The target was PTS sugar transporter subunit IIA from a Deltaproteobacteria bacterium. Its site combined a helical face of hydrophobic and basic residues, a short stretch of strand and neighbouring loops.

Target sequence: MEIFCYKDIQADSIDDLLKLISDKVSEVMGYSRDSIYELLRERESLSPTAIGRGVLLPHTRLDSITTHYILIFMLRGEIPYKTPDGSPIRLVFCIISPSDSKTEYLRLVANIVRILKEDTLYNQIFMAEDEQALKGLIADMLRSRGVES

Starting binder, a 93-residue helical minibinder: MEDDSEKIIRELLKMFDEVIKMNEKSKGNEKFKEFAVLYGEAMVIAQVLKEDLDEEVEEDEEEEEEVEYALERLKKVIERKREIIEIILEEEQ

Here is the predicted structure of the unmutated complex.
């Protein structure tokens, strides 16, 4: 499992945010940026991935990868979006998993959702001092739930 | 995955626009806010489960247990929506 964290991210719209996410995914995975963007855009257009409390959870599976990628983006500001509780977007968890990882993919998404549900853990994420502290924090939270990083 | 499973997943995903409208009408109702978080969590789980419905997939015992647990959670959210609608409507009258 690979975890990448980015703080102080700024984007003017959800579409600009998806382009930025795709740039970072391409950088760490070596996959085509345009291909990643189209996958994320189509996923979002079919069914928005905003879960409330300011969280956007773009997720997809890819052929030709053998490990899970979790890219976390802490926004500098907020991006308006239609969300269940009316909250604008301020935090992104982008999950990209191998296309043959059905049980592991479901567990990973479910455990990230459970982490974000807990007020103490949610607040700790926003209090992380830098990108390495945030990465270590997320890795520890997932490990405590039986997910190896 | 069963026909009932697909129905549950589809119903949850179709609820998004309705939940957005309920939020607008709720005017900050605390019971709705709690439900909105439950719905948002369930919605993403339903999206993941739907990907498996659109593919021919191999299933094992561990996979079946995870899916069954997830589906039970989705059912409870659908039932909770009906209760929340009644609460919001009664408070508006």
């Amino acid at each position: 499992m690979e975890i990448f964290c980015y703080k102080d991210i700024q984007a003017d719209s959800i579409d600009d945010l998806l382009k930025l996410i795709s740039d970072k995914v391409s950088e760490v995975m070596g996959y085509s940026r345009d291909s990643i963007y189209e996958l994320l855009r189509e996923r979002e257009s079919l069914s928005p991935t905003a879960i409330g409390r300011g969280v956007l959870l773009p997720h997809t599976r890819l052929d030709s990868i053998t490990t899970h990628y979790i890219l976390i983006f802490m926004l500098r500001g907020e991006i308006p979006y239609k969300t269940p509780d009316g909250s604008p977007i301020r935090l992104v968890f982008c999950i990209i998993s191998p296309s043959d990882s059905k049980t592991e993919y479901l567990r990973l998404v479910a455990n990230i959702v459970r982490i974000l549900k807990e007020d103490t853990l949610y607040n700790q994420i926003f209090m992380a001092e830098d990108e390495q502290a945030l990465k270590g924090l997320i890795a520890d939270m997932l490990r405590s739930r039986g997910v190896e990083s | 995955m069963e026909d009932d499973s697909e129905k549950i997943i589809r119903e949850l995903l179709k609820m998004f626009d309705e939940v957005i409208k309920m939020n607008e009408k709720s005017k900050g109702n605390e019971k709705f806010k709690e439900f909105a978080v439950l719905y948002g969590e369930a919605m993403v789980i339903a999206q993941v489960l739907k990907e498996d419905l659109d593919e021919e997939v191999e299933e094992d015992e561990e996979e079946e247990e995870e899916v069954e647990y997830a589906l039970e959670r989705l059912k409870k959210v659908i039932e909770r929506k009906r209760e929340i609608i009644e609460i919001i409507l009664e408070e508006e009258q």

All structures were computed, and the consequences of each substitution were judged by prediction rather than measured. Each variant was built on the current lead, initially the starting binder.

The first variant, M43->L with E51->N, was predicted to bind worse. In binder helix 2, E51 had formed salt bridges with target R43 and R61 and a hydrogen bond with target Y105. Neutral asparagine offered only a hydrogen bond to R43. Position 43 remained marginal, so lost charge pairing was the likelier cause.

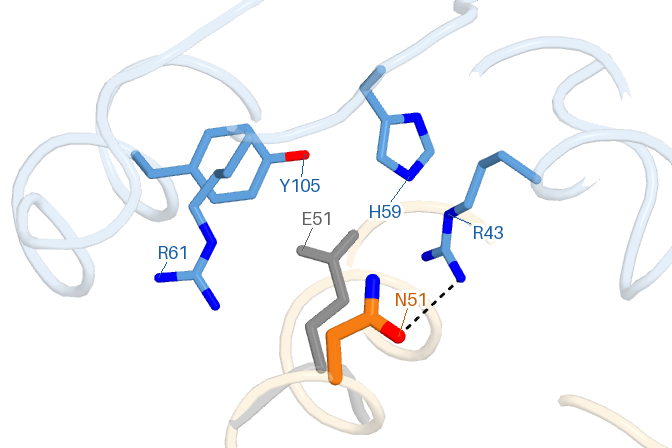
E51->N, with the old side chain gray, the new one orange, and target R43, H59, R61 and Y105 blue. Here and below, any dashes link polar atoms that lie close in one sampled model; some don't hold up in repeat predictions, and the text doesn't count them.

Predicted affinity decreased with L13->F and F32->R. Position 13, in helix 1, grazed target S47 either way, while arginine gave up the light touch of F32 on target P84. These small changes did not clearly explain the result.

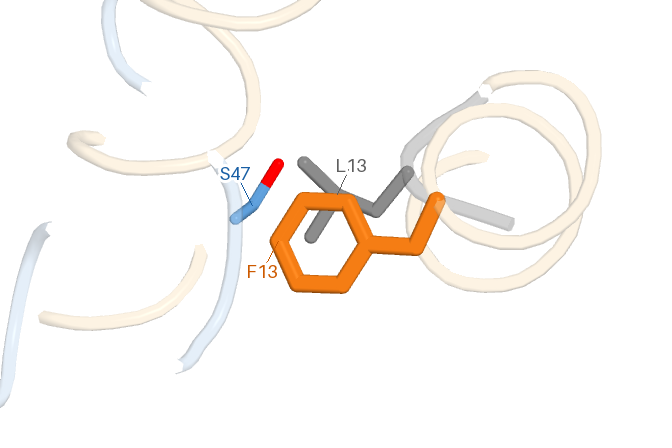
L13->F beside target S47.

V48->F with E51->H was predicted to destabilize the complex greatly. In helix 2, V48 had rested against target Y105, L106 and V109; phenylalanine traded L106 for target H59, and histidine lost both salt bridges of E51. Excess bulk and lost charge may both have contributed.

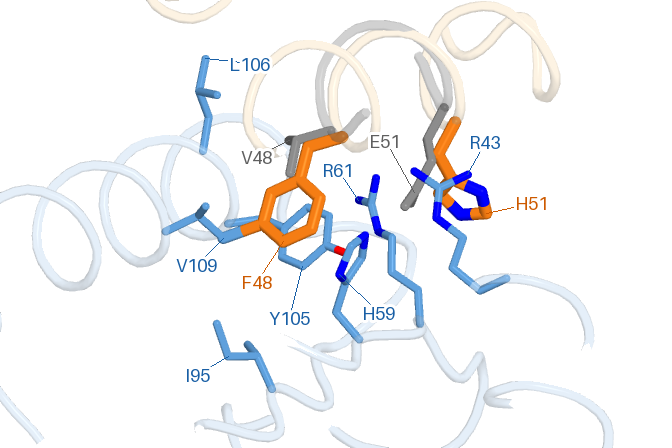
V48->F and E51->H among target R43, H59, R61, Y105, L106 and V109.

The variant carrying L13->N and Y69->W was predicted to bind much worse. Tryptophan gave helix 3 new contacts with target A110 and R114, but binder I45 left target L106, and binder Q47 lost its hydrogen bonds to target S47. The large ring may have unsettled the neighbouring helix.

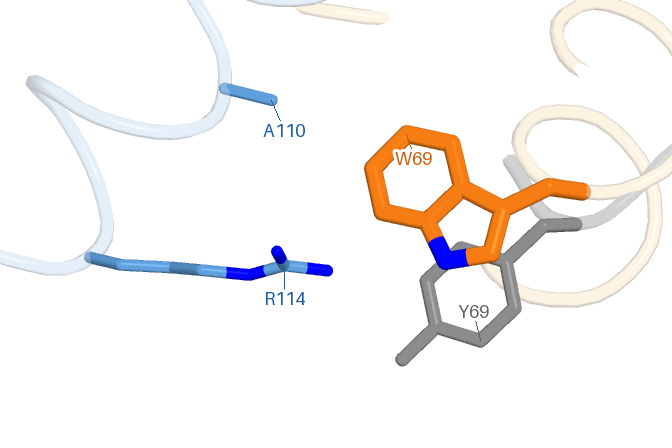
Y69->W with target A110 and R114.

K33->H and E66->I decreased predicted affinity. Histidine reached target D85 from helix 2, while isoleucine in helix 3 exchanged a salt bridge with target R107 for contact with target L106. The effects of the two could not be separated here.

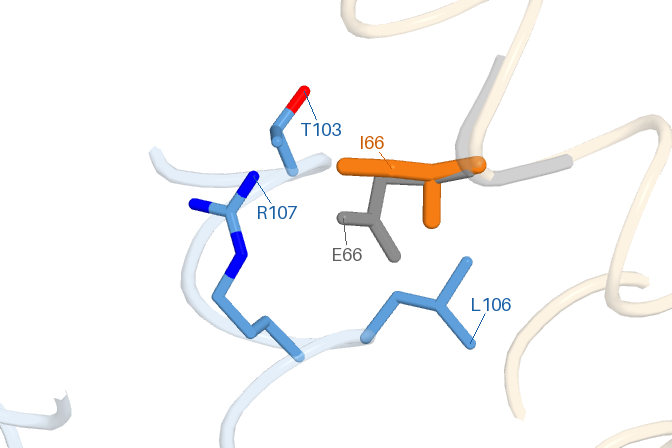
E66->I near target T103, L106 and R107.

With G40->T and M43->A, both in helix 2, predicted affinity decreased sharply. Threonine met target A50 and P84, where glycine had left room, and alanine lost methionine's glancing contacts with target residues 47 to 50. Binder Y39 and V44 lost their packing too, suggesting that the helix sat differently.

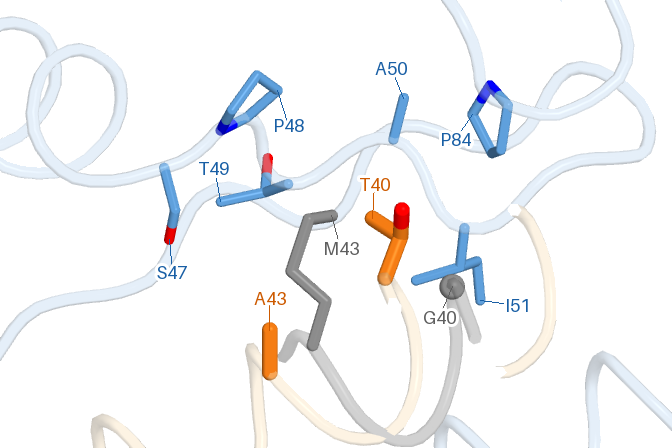
G40->T and M43->A beside target S47 to I51 and P84.

V48->I with L49->W was predicted to destabilize the complex. Isoleucine kept valine's partners and added target H59, but tryptophan lost the hold of L49 on target L106. Binder Q47 also lost its hydrogen bonds to the target backbone, perhaps because the added bulk shifted helix 2.

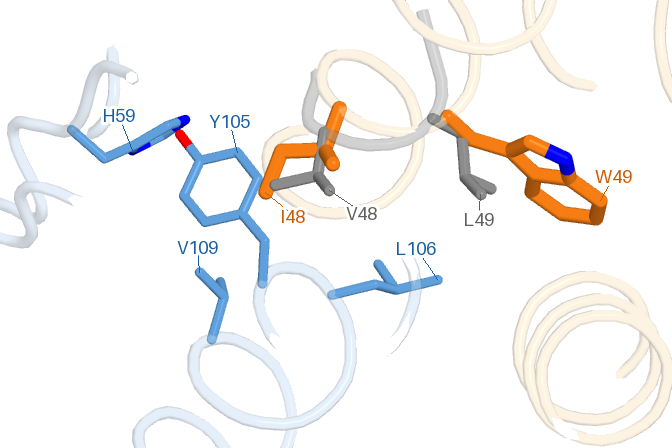
V48->I and L49->W with target H59, Y105, L106 and V109.

Combining F16->A and A36->P gave a variant predicted to bind far worse. Binder F16 had covered target P48, K82 and P84, and binder A36 had lain against target P84 and D85. The variant could not be placed reliably, so its contacts were unknown. Removing an aromatic ring and putting proline into a helix were both plausible causes.

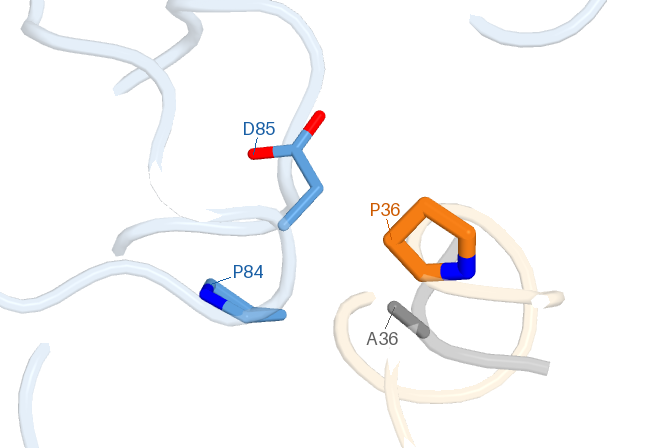
A36->P with target P84 and D85.

V44->I with D52->F was predicted to bind better. In helix 2, valine had touched only target I51, whereas isoleucine also reached target T49, H59 and V113. Phenylalanine surrendered aspartate's salt bridge to target R61 but lay against target R61, K102, Y105 and L106. Arginine and lysine have long hydrocarbon stems, so even a basic patch can accommodate a ring. Either substitution may have helped by burying more nonpolar surface, and both were carried forward in the current lead.

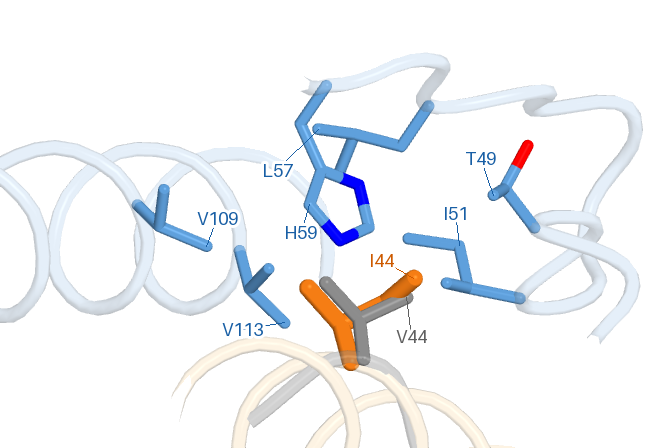
V44->I among target T49, I51, L57, H59, V109 and V113.

A large decrease in predicted affinity followed V48->P and Y69->R. Proline exchanged target V109 for H59, and arginine lost tyrosine's faint contact with target R114. Lacking a backbone amide hydrogen, proline probably distorted helix 2, where binder E41, M43 and I45 each lost an interaction.

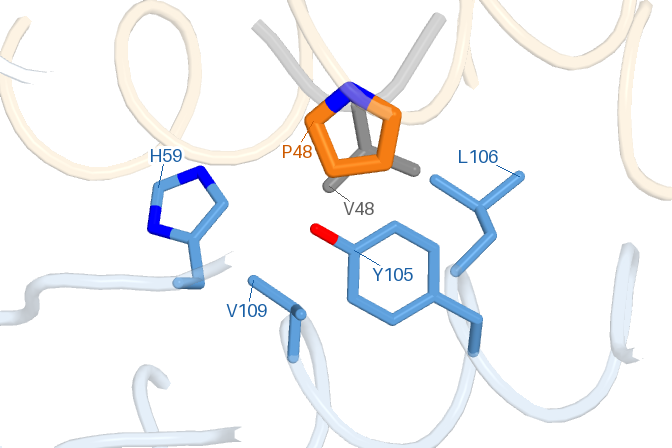
V48->P facing target H59, Y105, L106 and V109.

E30->K with E66->I left predicted affinity about the same, and neither was kept. Position 30 made no lasting target contact in either form. Isoleucine retained target T103 and replaced the salt bridge to target R107 with packing against L106, suggesting that this bridge was dispensable here.

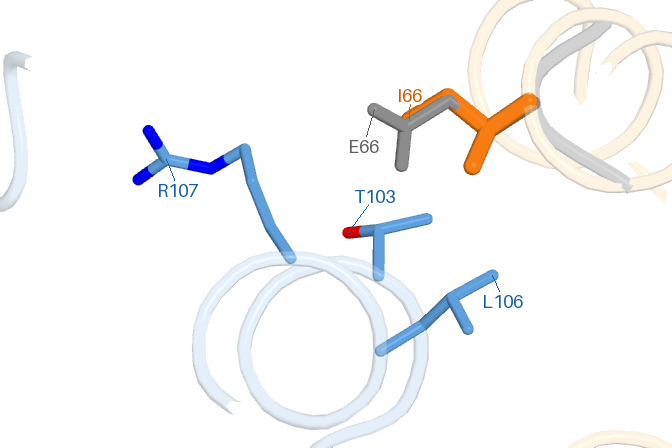
E66->I beside target T103, L106 and R107.

The variant with G40->S and V48->D was predicted to bind worse. Serine settled against target I51. Aspartate paired with target R43 and hydrogen-bonded to target H59, but abandoned target Y105, L106 and V109. The new polar bonds may not have repaid the lost hydrophobic packing and the cost of stripping water from a charge.

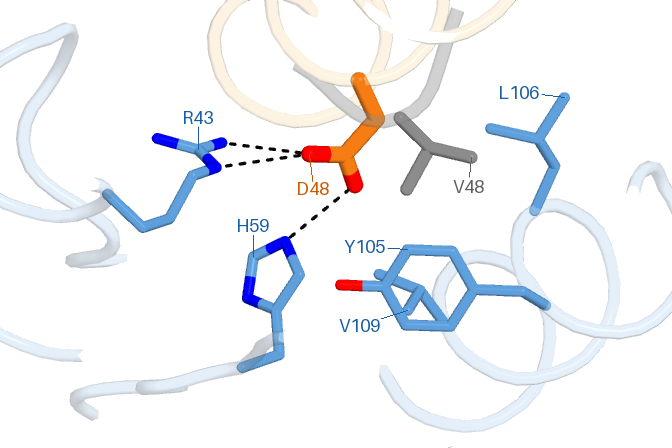
V48->D with target R43, H59, Y105, L106 and V109.

E59->F and R73->E were predicted to stabilize the complex. In the binder loop after helix 2, E59 had lacked a steady partner; phenylalanine lay against target K102 and T103, and neighbouring binder V57 and E58 also engaged K102. In helix 3, R73 had sat near the like charges of target R114 and K117, and glutamate presumably relieved that repulsion without forming a stable contact. Either could have accounted for the gain, and this variant became the current lead.

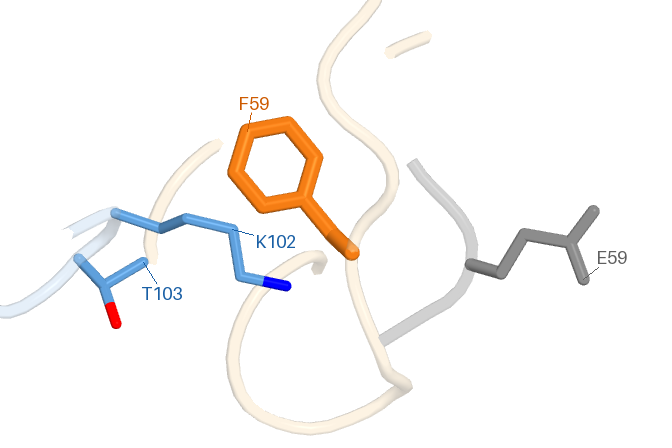
E59->F next to target K102 and T103.

Predicted affinity decreased when V48->D was paired with E66->I. Aspartate again swapped valine's hydrophobic contacts for bonds to target R43 and H59, while isoleucine kept target T103 but lost R107.

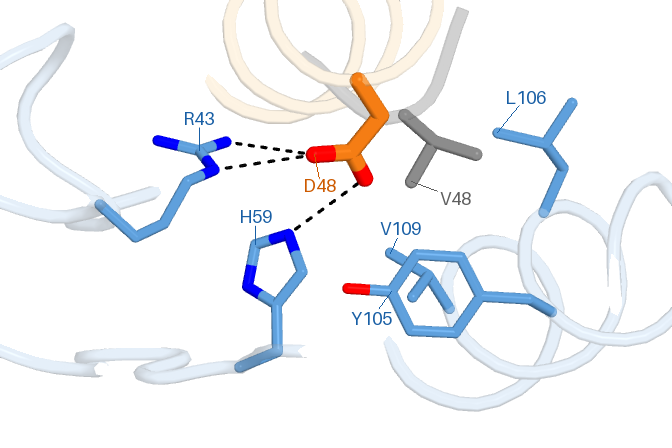
V48->D among target R43, H59, Y105, L106 and V109.

A36->L with E66->I was predicted to bind about as well as the current lead, which stayed in place. Leucine kept alanine's partners, target P84 and D85, although binder V19 and Y39 slipped off P84. Isoleucine again gave up target R107, with no evident net cost for the pair.

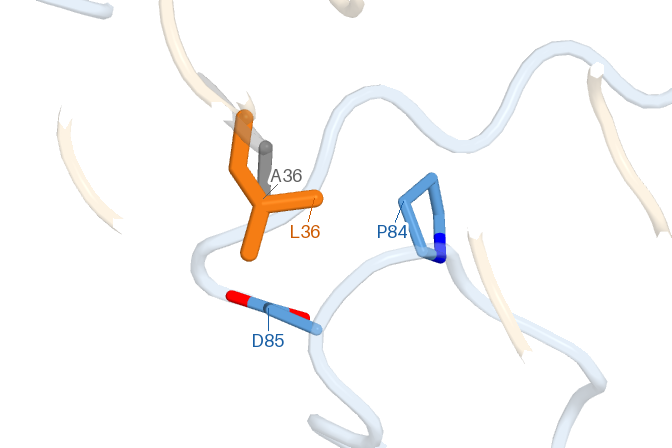
A36->L beside target P84 and D85.

Together, V48->D and E63->D were predicted to destabilize the complex. In helix 3, the shorter acid at 63 moved its salt bridge from target K102 to R107 and hydrogen-bonded to target T103. Binder D48 once more left the hydrophobic patch. Its recurrence in poorer variants with different partners pointed to it as the likely cause.

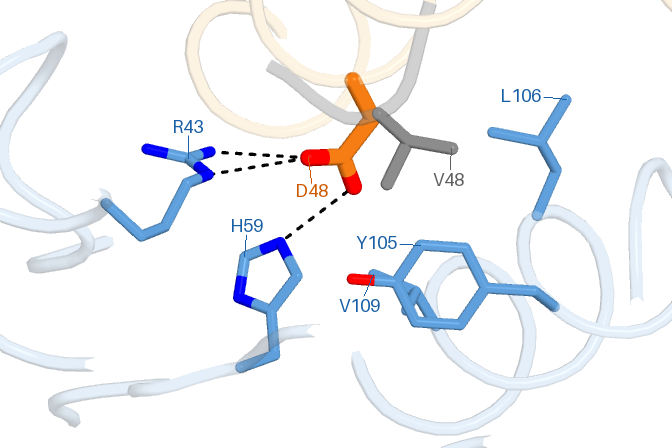
V48->D near target R43, H59, Y105, L106 and V109.

V19->N with F59->A greatly decreased predicted affinity. Asparagine in helix 1 lost valine's contact with target P84. Alanine lost the ring's packing against target K102 and T103, and the backbone hydrogen bond from binder E58 to K102 disappeared. Nonpolar contact at either position, or both, probably mattered.

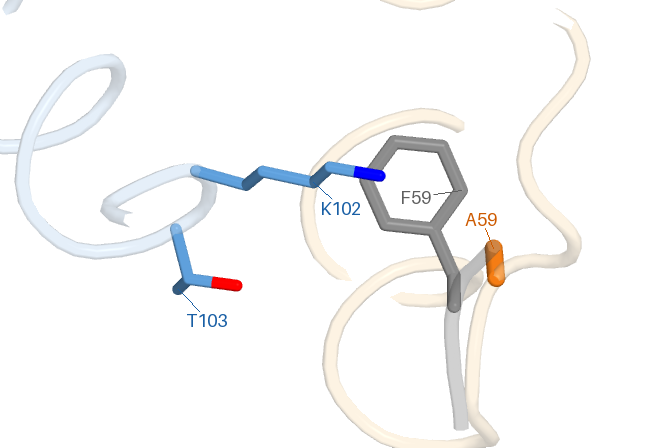
F59->A with target K102 and T103.

The best design overall carried V44->I, D52->F, E59->F and R73->E. It was predicted to bind far better than the starting binder, and its interface was modelled with confidence.

Final sequence: MEDDSEKIIRELLKMFDEVIKMNEKSKGNEKFKEFAVLYGEAMIIAQVLKEFLDEEVEFDEEEEEEVEYALEELKKVIERKREIIEIILEEEQ

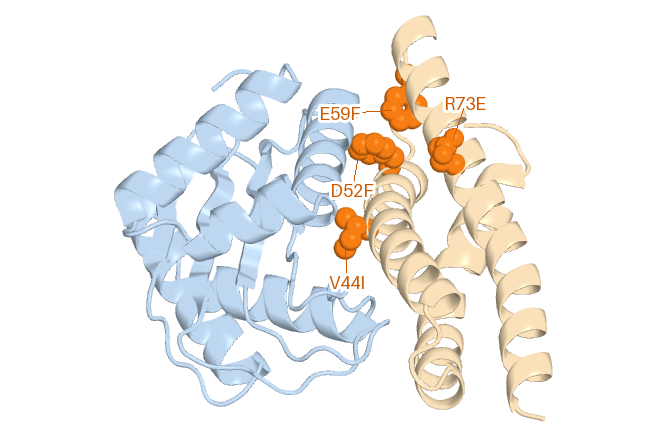
The whole final complex, with the target pale blue, the binder pale orange and side chains that differ from the start as orange spheres.

The predictions favored a hydrophobic centre on binder helix 2: isoleucine at 44 against target I51, H59 and V113, compact valine at 48 against target Y105, L106 and V109, aliphatic I45 and L49 against target L106, and an aromatic ring at 52. Around it, binder F16 and V19 covered target P84, and binder F59 covered target K102 and T103. Because substitutions came in pairs, these individual roles remained inferences.

Polar groups completed the favored interface. Binder Q47 hydrogen-bonded to target P48 and H59, binder E51 paired with target R43 and R61, and binder E41 paired with target R114 and K117, with no positive charge nearby at binder position 73. Leucine at 36 and isoleucine at 66 appeared tolerable in the later leads. The predictions argued against variants that put charge, proline or extra bulk at 48, tryptophan at 49 or 69, proline at 36 or a larger residue in place of binder G40, and against those that removed the acid at 51 or the rings at 16 and 59.